# Engineering a minibinder against a YCII-related domain

The target, from a YCII-related domain-containing protein of Actinomycetota: MNGALIVTWGSNVPGREAKGLEVFGKALAHFDELAKKGRIHGHKEYLTLTGNADQLAGVMVIEGPVEELVKIQTEEATRTLLIEGASIAKNFTATIASGGDEQTLTQEIGLFTKTQQNLGYM

The starting design, an 85-residue minibinder: SENERIKEMIRELYEILRELIEELKQAPQSEKQRITDQIMKVLQLIAILLNKLELNNEPFEEEGEFEEFQEEFFGYLPADRARNQ

Modelled complex:
């Protein structure tokens, strides 16, 4: 089952900008290495063009099998990066979600439909 | 090539970064945080592009300018903010 570790952040905490850039670069390298090892499919970065940068300045999407992403999120190297990110940026979040391809989406729709039928809502 | 396009984008971002740092130095205090946020975005874009070159094992002659911009920018940030680092 495919999914993503979705990391979001707002503007840097004032005074922590240099550390914020360092953590960002380390995260790029970390997830590059996981992709080389075949543990994830890859990662993509999105930087906000419009809106409130304090709430959402950027997004990093790390795609892979959900079970592997759960393992990765619990590993010390990844946890350290997530803790550092939360310390240097406002509104930092990290969430694992399923989806991102037709096969996974089809499975999720099927489970949803069956569950709604079993509950008597469909 | 993709690598040469990436290098050209980094050079353009260096010019934008140079202009933003000069704007930061000239701006009233009420504008400095907005400009700082813009500079951080440009620095992150450059980091993403440099990372792509590194993954491709592609040398980049001007890579050292990135460190120079960081030293200038982070050395400029208001003294009270810098002291808390």
């Amino acid at each position: 089952m495919n999914g993503a570790l979705i990391v979001t952040w707002g503007s840097n905490v004032p005074g922590r900008e240099a550390k914020g850039l360092e953590v960002f670069g380390k995260a790029l390298a970390h997830f590059d290495e996981l992709a080389k090892k075949g543990r994830i499919h890859g990662h993509k970065e999105y930087l906000t063009l419009t809106g409130n940068a304090d709430q959402l300045a950027g997004v990093m999407v790390i795609e892979g099998p959900v079970e592997e992403l759960v393992k990765i999120q619990t590993e010390e190297a990844t946890r350290t990066l997530l803790i550092e990110g939360a310390s240097i940026a406002k509104n930092f979040t990290a969430t694992i979600a399923s989806g991102g391809d037709e096969q996974t989406l089809t499975q999720e729709i099927g489970l949803f439909t069956k569950t709604q039928q079993n509950l008597g809502y469909m | 090539s993709e690598n040469e396009r990436i290098k050209e984008m980094i050079r353009e971002l260096y010019e934008i970064l140079r202009e933003l740092i000069e704007e930061l130095k000239q701006a009233p205090q009420s504008e400095k945080q907005r400009i700082t946020d813009q500079i951080m975005k440009v620095l992150q874009l450059i980091a993403i592009l440099l990372n792509k070159l590194e993954l491709n094992n592609e040398p980049f002659e001007e890579e050292g300018e990135f460190e120079e911009f960081q030293e200038e920018f982070f050395g400029y940030l208001p003294a009270d903010r810098a002291r808390n680092q």

The site on the target combined a helical face bearing Glu17, Ala18, Leu21, Phe24, Leu28 and Asp32, a strand bearing Glu45 and Leu47, and loop residues including Pro14 and Thr48. Binder helix 2 lay against the helical face and strand, while helix 3 covered the region from Pro14 to Leu21. All structures and binding outcomes here were computed, not measured.

Each variant was made from the working design, the best so far, and replaced it only if predicted to bind better.

## 1. Q33W and K41E

For the variant with Q33W and K41E, the predicted verdict was impaired binding. Binder Lys41 had rested on target Leu47 and hydrogen-bonded to the Thr48 backbone, whereas binder Gln33 only grazed target Pro14 and Glu17. The variant could not be placed reliably. Disruption at position 41 was a plausible cause, but the changes were not separated.

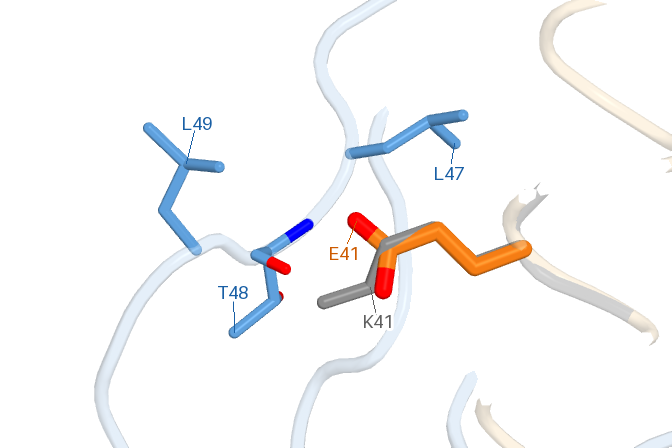
K41E beside target Leu47, Thr48 and Leu49, with the old side chain gray, the new one orange and target residues blue. These views use one predicted model apiece and draw its polar contacts as dashes; a bond that most other predictions lack is treated as absent in the text.

## 2. N51S

N51S amounted to a neutral change for predicted binding. Like asparagine, serine touched target Leu28 and hydrogen-bonded to Asp32, so the smaller polar group apparently sufficed. The working design kept Asn51.

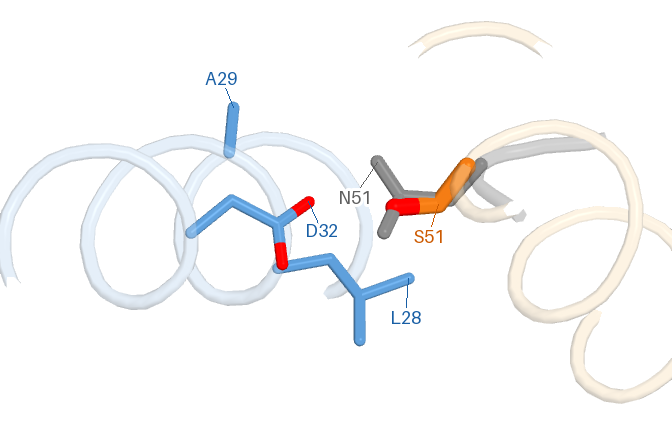
N51S beside target Leu28, Ala29 and Asp32.

## 3. Q44M

Once Q44M was introduced, the design became a tighter binder in prediction. Both side chains reached from helix 2 to target Phe24. Methionine has a similar length to glutamine but lacks the polar amide, which probably made it easier to bury against the aromatic ring. Q44M was carried forward.

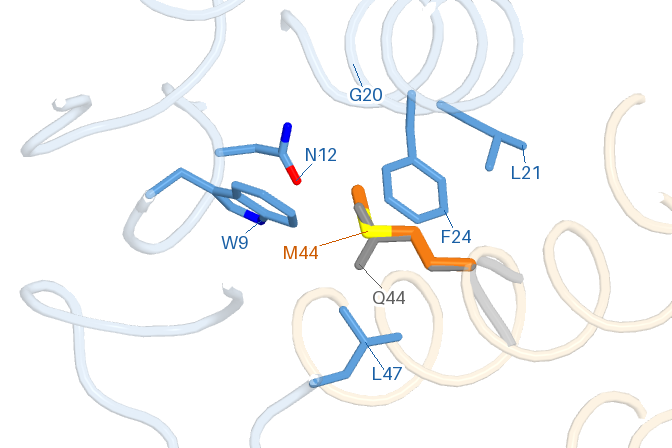
Q44M among target Trp9, Leu21, Phe24 and Leu47.

## 4. R34K and E54K

Compared with the working design, R34K with E54K was predicted to enhance affinity. Neither helix 2 position engaged the target consistently, before or after, so contacts did not explain the gain. Both changes were kept, their separate contributions unknown.

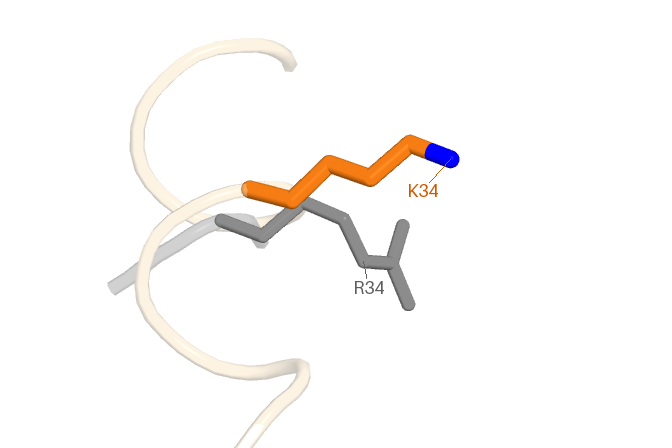
R34K, with no target residue near enough to draw.

## 5. L55V

The binder bearing L55V underperformed the working design in predicted binding. Valine still met target Asp32, but binder Met44 lost contact with target Leu47, while binder Thr36 settled against target Glu17. Shorter and less suited to a helix, valine may have altered how helix 2 sat.

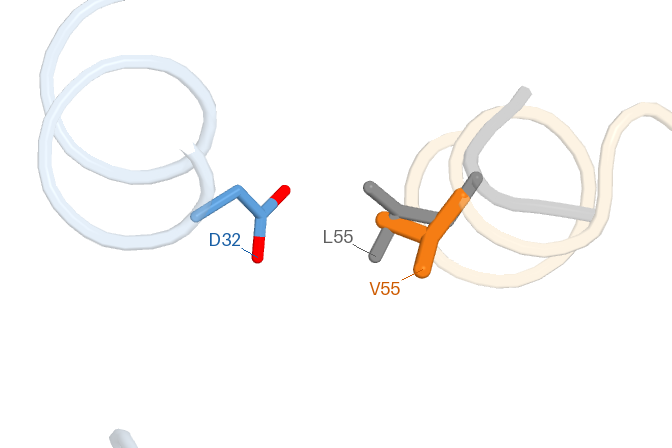
L55V beside target Asp32.

## 6. K41L

The computed verdict on K41L was an impaired binder. Lysine had hydrogen-bonded to the backbone and side chain of target Thr48; leucine instead lay against target Leu47 and Leu49. Binder Ile48 also reached target Leu47, but binder Arg81 lost its salt bridge to target Glu17. The added nonpolar packing apparently could not replace the polar interactions.

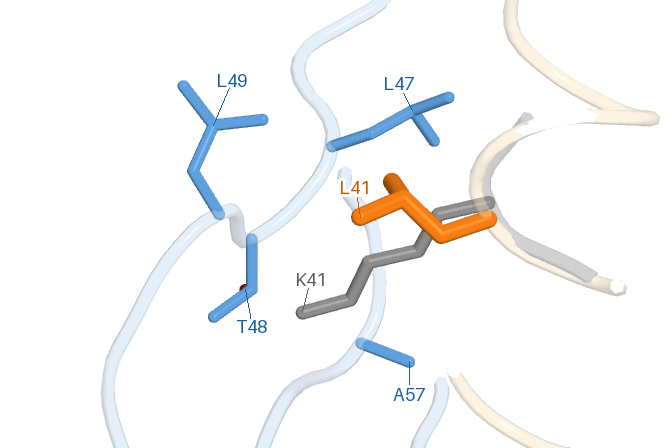
K41L beside target Leu47, Thr48, Leu49 and Ala57.

## 7. F74H and L77H

F74H with L77H represented a large downgrade to predicted binding. On helix 3, Phe74 had covered target Glu17, Ala18 and Leu21, and Leu77 had leaned on the same glutamate. No dependable binding arrangement emerged. The more polar histidines probably weakened this hydrophobic cover, though neither could be blamed individually.

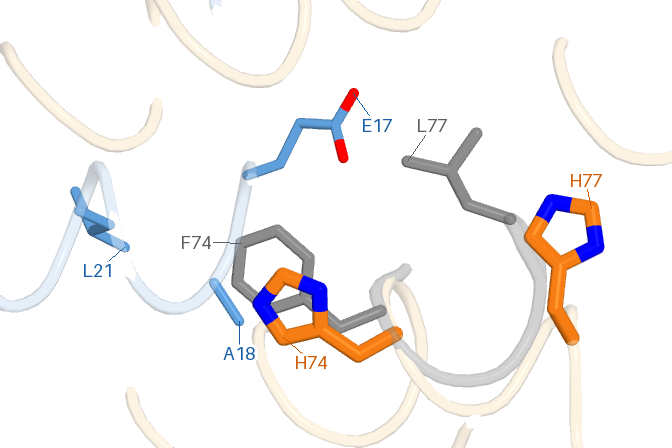
F74H and L77H beside target Glu17, Ala18 and Leu21.

## 8. L77R

With L77R in place, modelled binding became far weaker. Arginine might seem a natural partner for target Glu17, yet it made no lasting contact, and binder Arg81 lost its hold on target Pro14 and Glu17. Leucine had probably fitted against the glutamate's nonpolar stem, leaving the charged tip to Arg81.

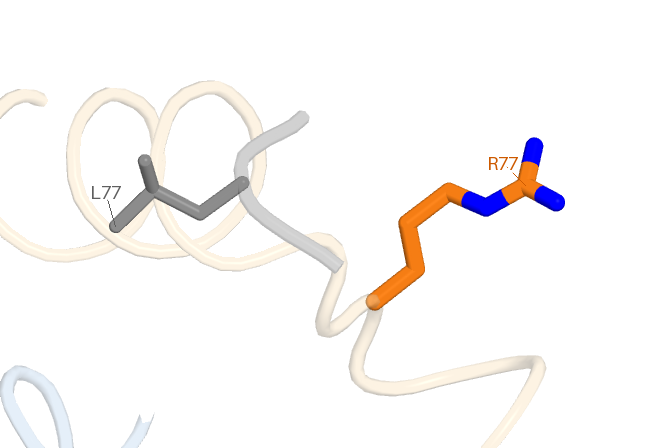
L77R, with the old binder laid onto the new pose and no target residue near enough to draw.

## 9. R81Y

Relative to the working design, R81Y was predicted to reduce affinity. This helix 3 arginine had rested on target Pro14 and formed a salt bridge with Glu17. Tyrosine kept neither interaction, suggesting that a neutral ring could not stand in for a flexible, positive side chain.

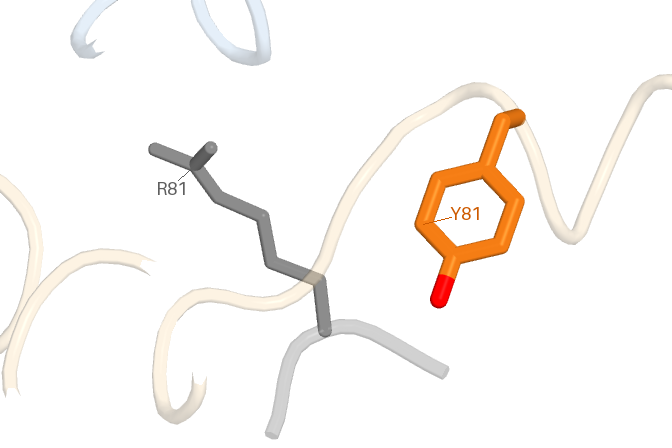
R81Y, with the old binder superimposed on the new pose and no target residue in drawing range.

## 10. L77H and R81Q

The binder bearing L77H and R81Q fell far below the working design in predicted binding. Both positions disengaged, giving up the packing on target Pro14 and Glu17 and the salt bridge. New contacts from binder Thr36 to target Glu17 and binder Ile48 to target Leu28 evidently did not compensate.

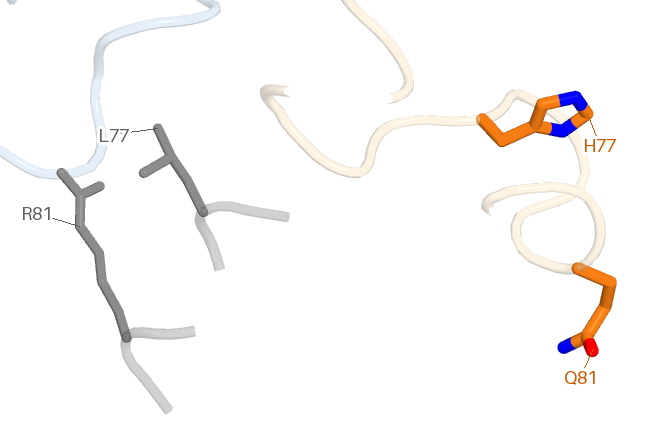
L77H and R81Q, with the old binder laid onto the new pose and no target residue close enough to show.

## 11. L43K and R81L

For L43K with R81L, the predicted verdict was severely impaired binding. Binder Leu43 had packed against target Leu21, and binder Arg81 against target Pro14 and Glu17; the variant's placement was uncertain. Adding charge at a hydrophobic contact and removing it from a salt bridge could each have contributed.

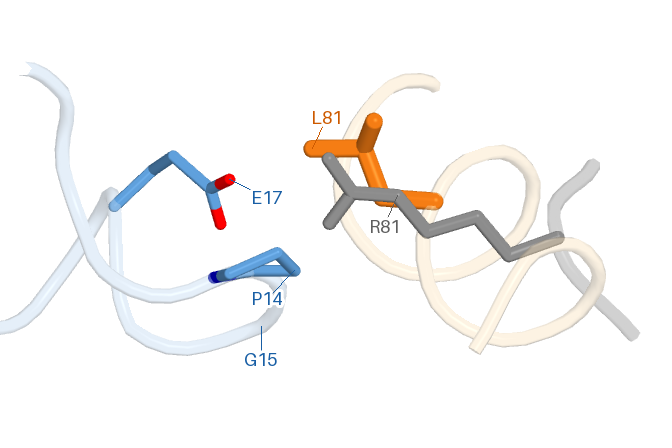
R81L beside target Pro14, Gly15 and Glu17.

## 12. L77W

L77W was a large downgrade to computed binding. Tryptophan exchanged leucine's packing on target Glu17 for a hydrogen bond to that residue. The bulky ring probably fitted poorly, at a cost that the new bond did not repay.

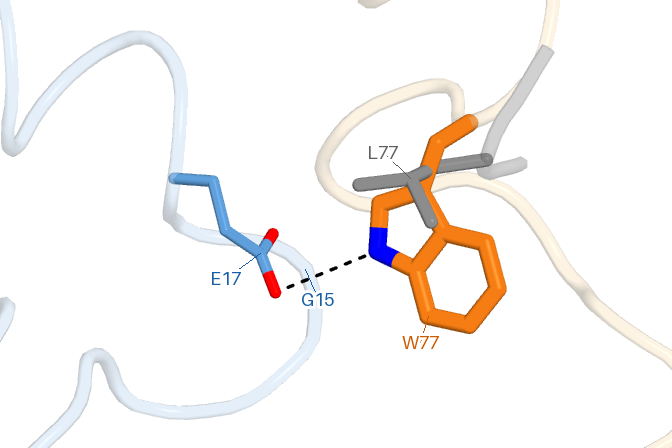
L77W beside target Gly15 and Glu17.

## 13. A47P

Once A47P was introduced, the design was expected to bind far more weakly. Proline retained alanine's contact with target Phe24 and added Leu28. Binder Met44 reached target Trp9, while binder Asn51 left target Leu28. Because proline cannot donate a backbone hydrogen bond, it likely distorted helix 2.

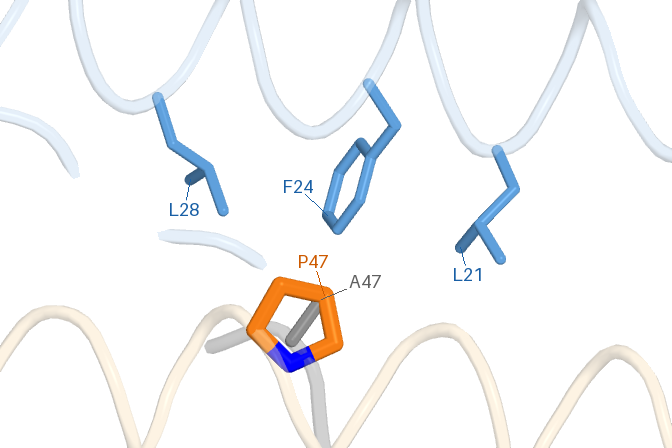
A47P beside target Leu21, Phe24 and Leu28.

## 14. T36N and F74R

Against the working design, T36N with F74R was predicted to reduce affinity sharply. Binder Thr36 had only brushed target Glu17, whereas binder Phe74 had spanned target Glu17, Ala18 and Leu21. The complex could not be modelled with confidence. Replacing the ring with a charge was the likelier cause, although it was not tested alone.

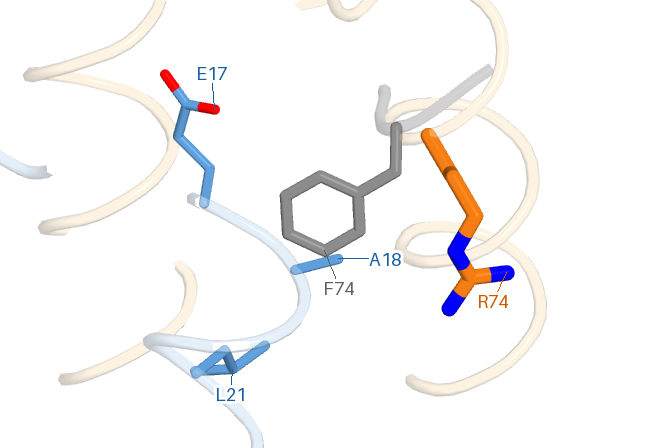
F74R beside target Glu17, Ala18 and Leu21.

## 15. A47E and L77F

The binder bearing A47E and L77F greatly underperformed the working design in prediction. Binder Glu47 brought a charge against nonpolar target Leu21 and Phe24, and binder Phe77 lost leucine's contact with target Glu17. Either a partly buried carboxylate or an ill-fitting ring could have been responsible.

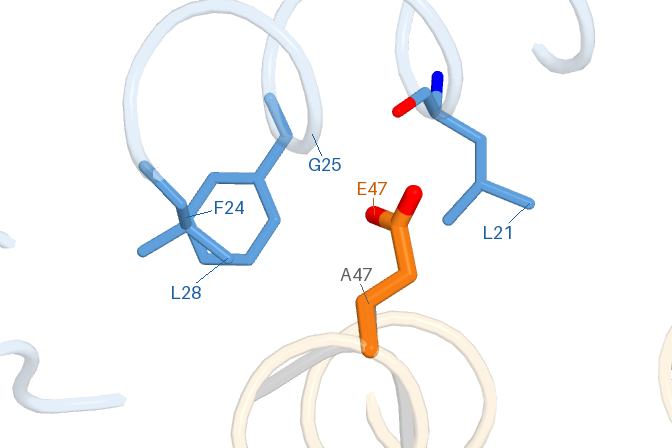
A47E beside target Leu21, Phe24, Gly25 and Leu28.

## 16. M9A

The computed verdict on M9A was an improved binder. Neither residue at this helix 1 position had a persistent target contact, and binder Leu45 ceased to touch target Leu47. The contacts left the gain unexplained. M9A joined the working design.

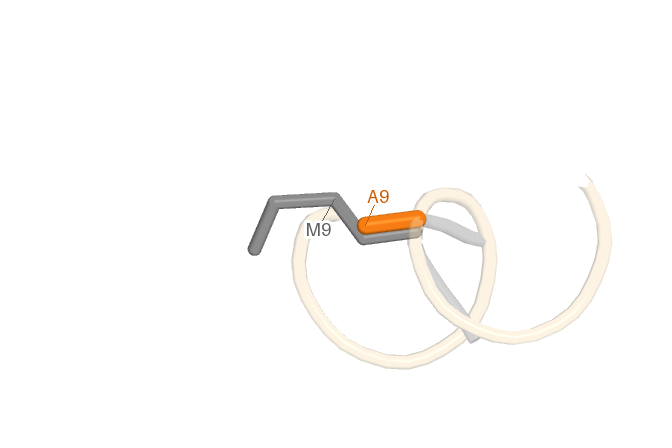
M9A, with no target residue near enough to draw.

## 17. L17A

L17A amounted to a downgrade in predicted binding. This helix 1 position made no regular target contact in either form, yet binder Arg81 lost its interactions with target Pro14 and Glu17. Binder Leu17 may have supported the fold that positioned helix 3, and it was retained.

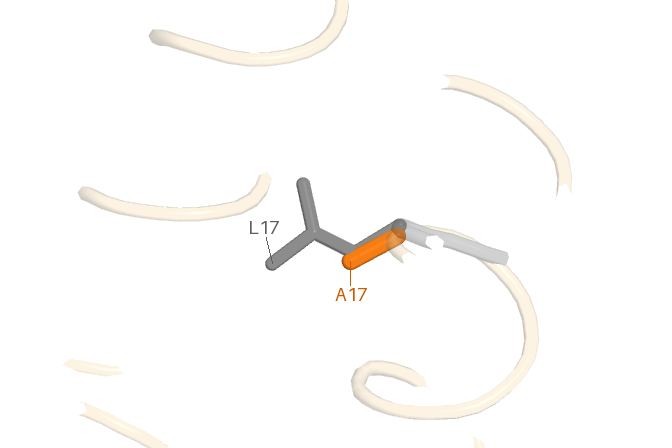
L17A, with no target residue close enough to show.

## The resulting design

The best design carried M9A, R34K, Q44M and E54K. It was predicted to bind far better than the start, with a confidently modelled interface.

Its sequence: SENERIKEAIRELYEILRELIEELKQAPQSEKQKITDQIMKVLMLIAILLNKLKLNNEPFEEEGEFEEFQEEFFGYLPADRARNQ

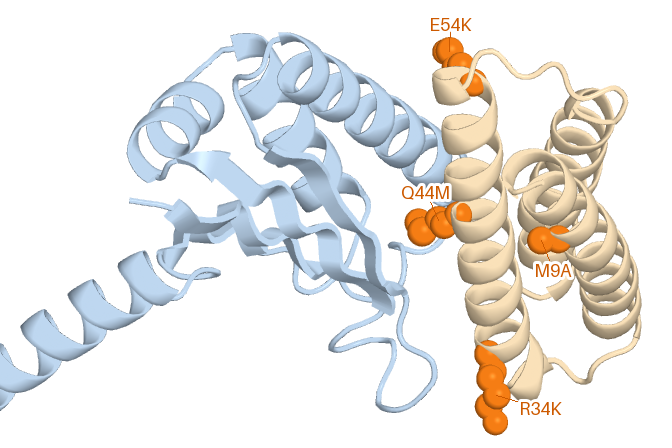
The final complex, with the target pale blue, the binder pale orange and side chains that differ from the start as orange spheres.

## What this target wants from a binder

On binder helix 2, the predictions favored a nonpolar face: Leu43 against target Leu21, Met44 against target Phe24 and Leu47, and Ala47 and Ile48 beside that same phenylalanine. Hydrogen bonds flanked it, from Lys41 to target Thr48 and from asparagine or serine at position 51 to target Asp32. Leucine was preferred to valine at position 55.

On helix 3, they favored surrounding target Glu17 with aromatic Phe74, aliphatic Leu77 and positively charged Arg81, although the evidence for Phe74 came only from contacts and paired changes. Away from the interface, they favored binder Ala9, Leu17 and the Lys34 and Lys54 pair.

They disfavored proline at binder position 47, arginine or tryptophan at 77, and giving up the polar interactions of Lys41 or Arg81. Paired changes also argued, less conclusively, against placing charges opposite target Leu21 and Phe24.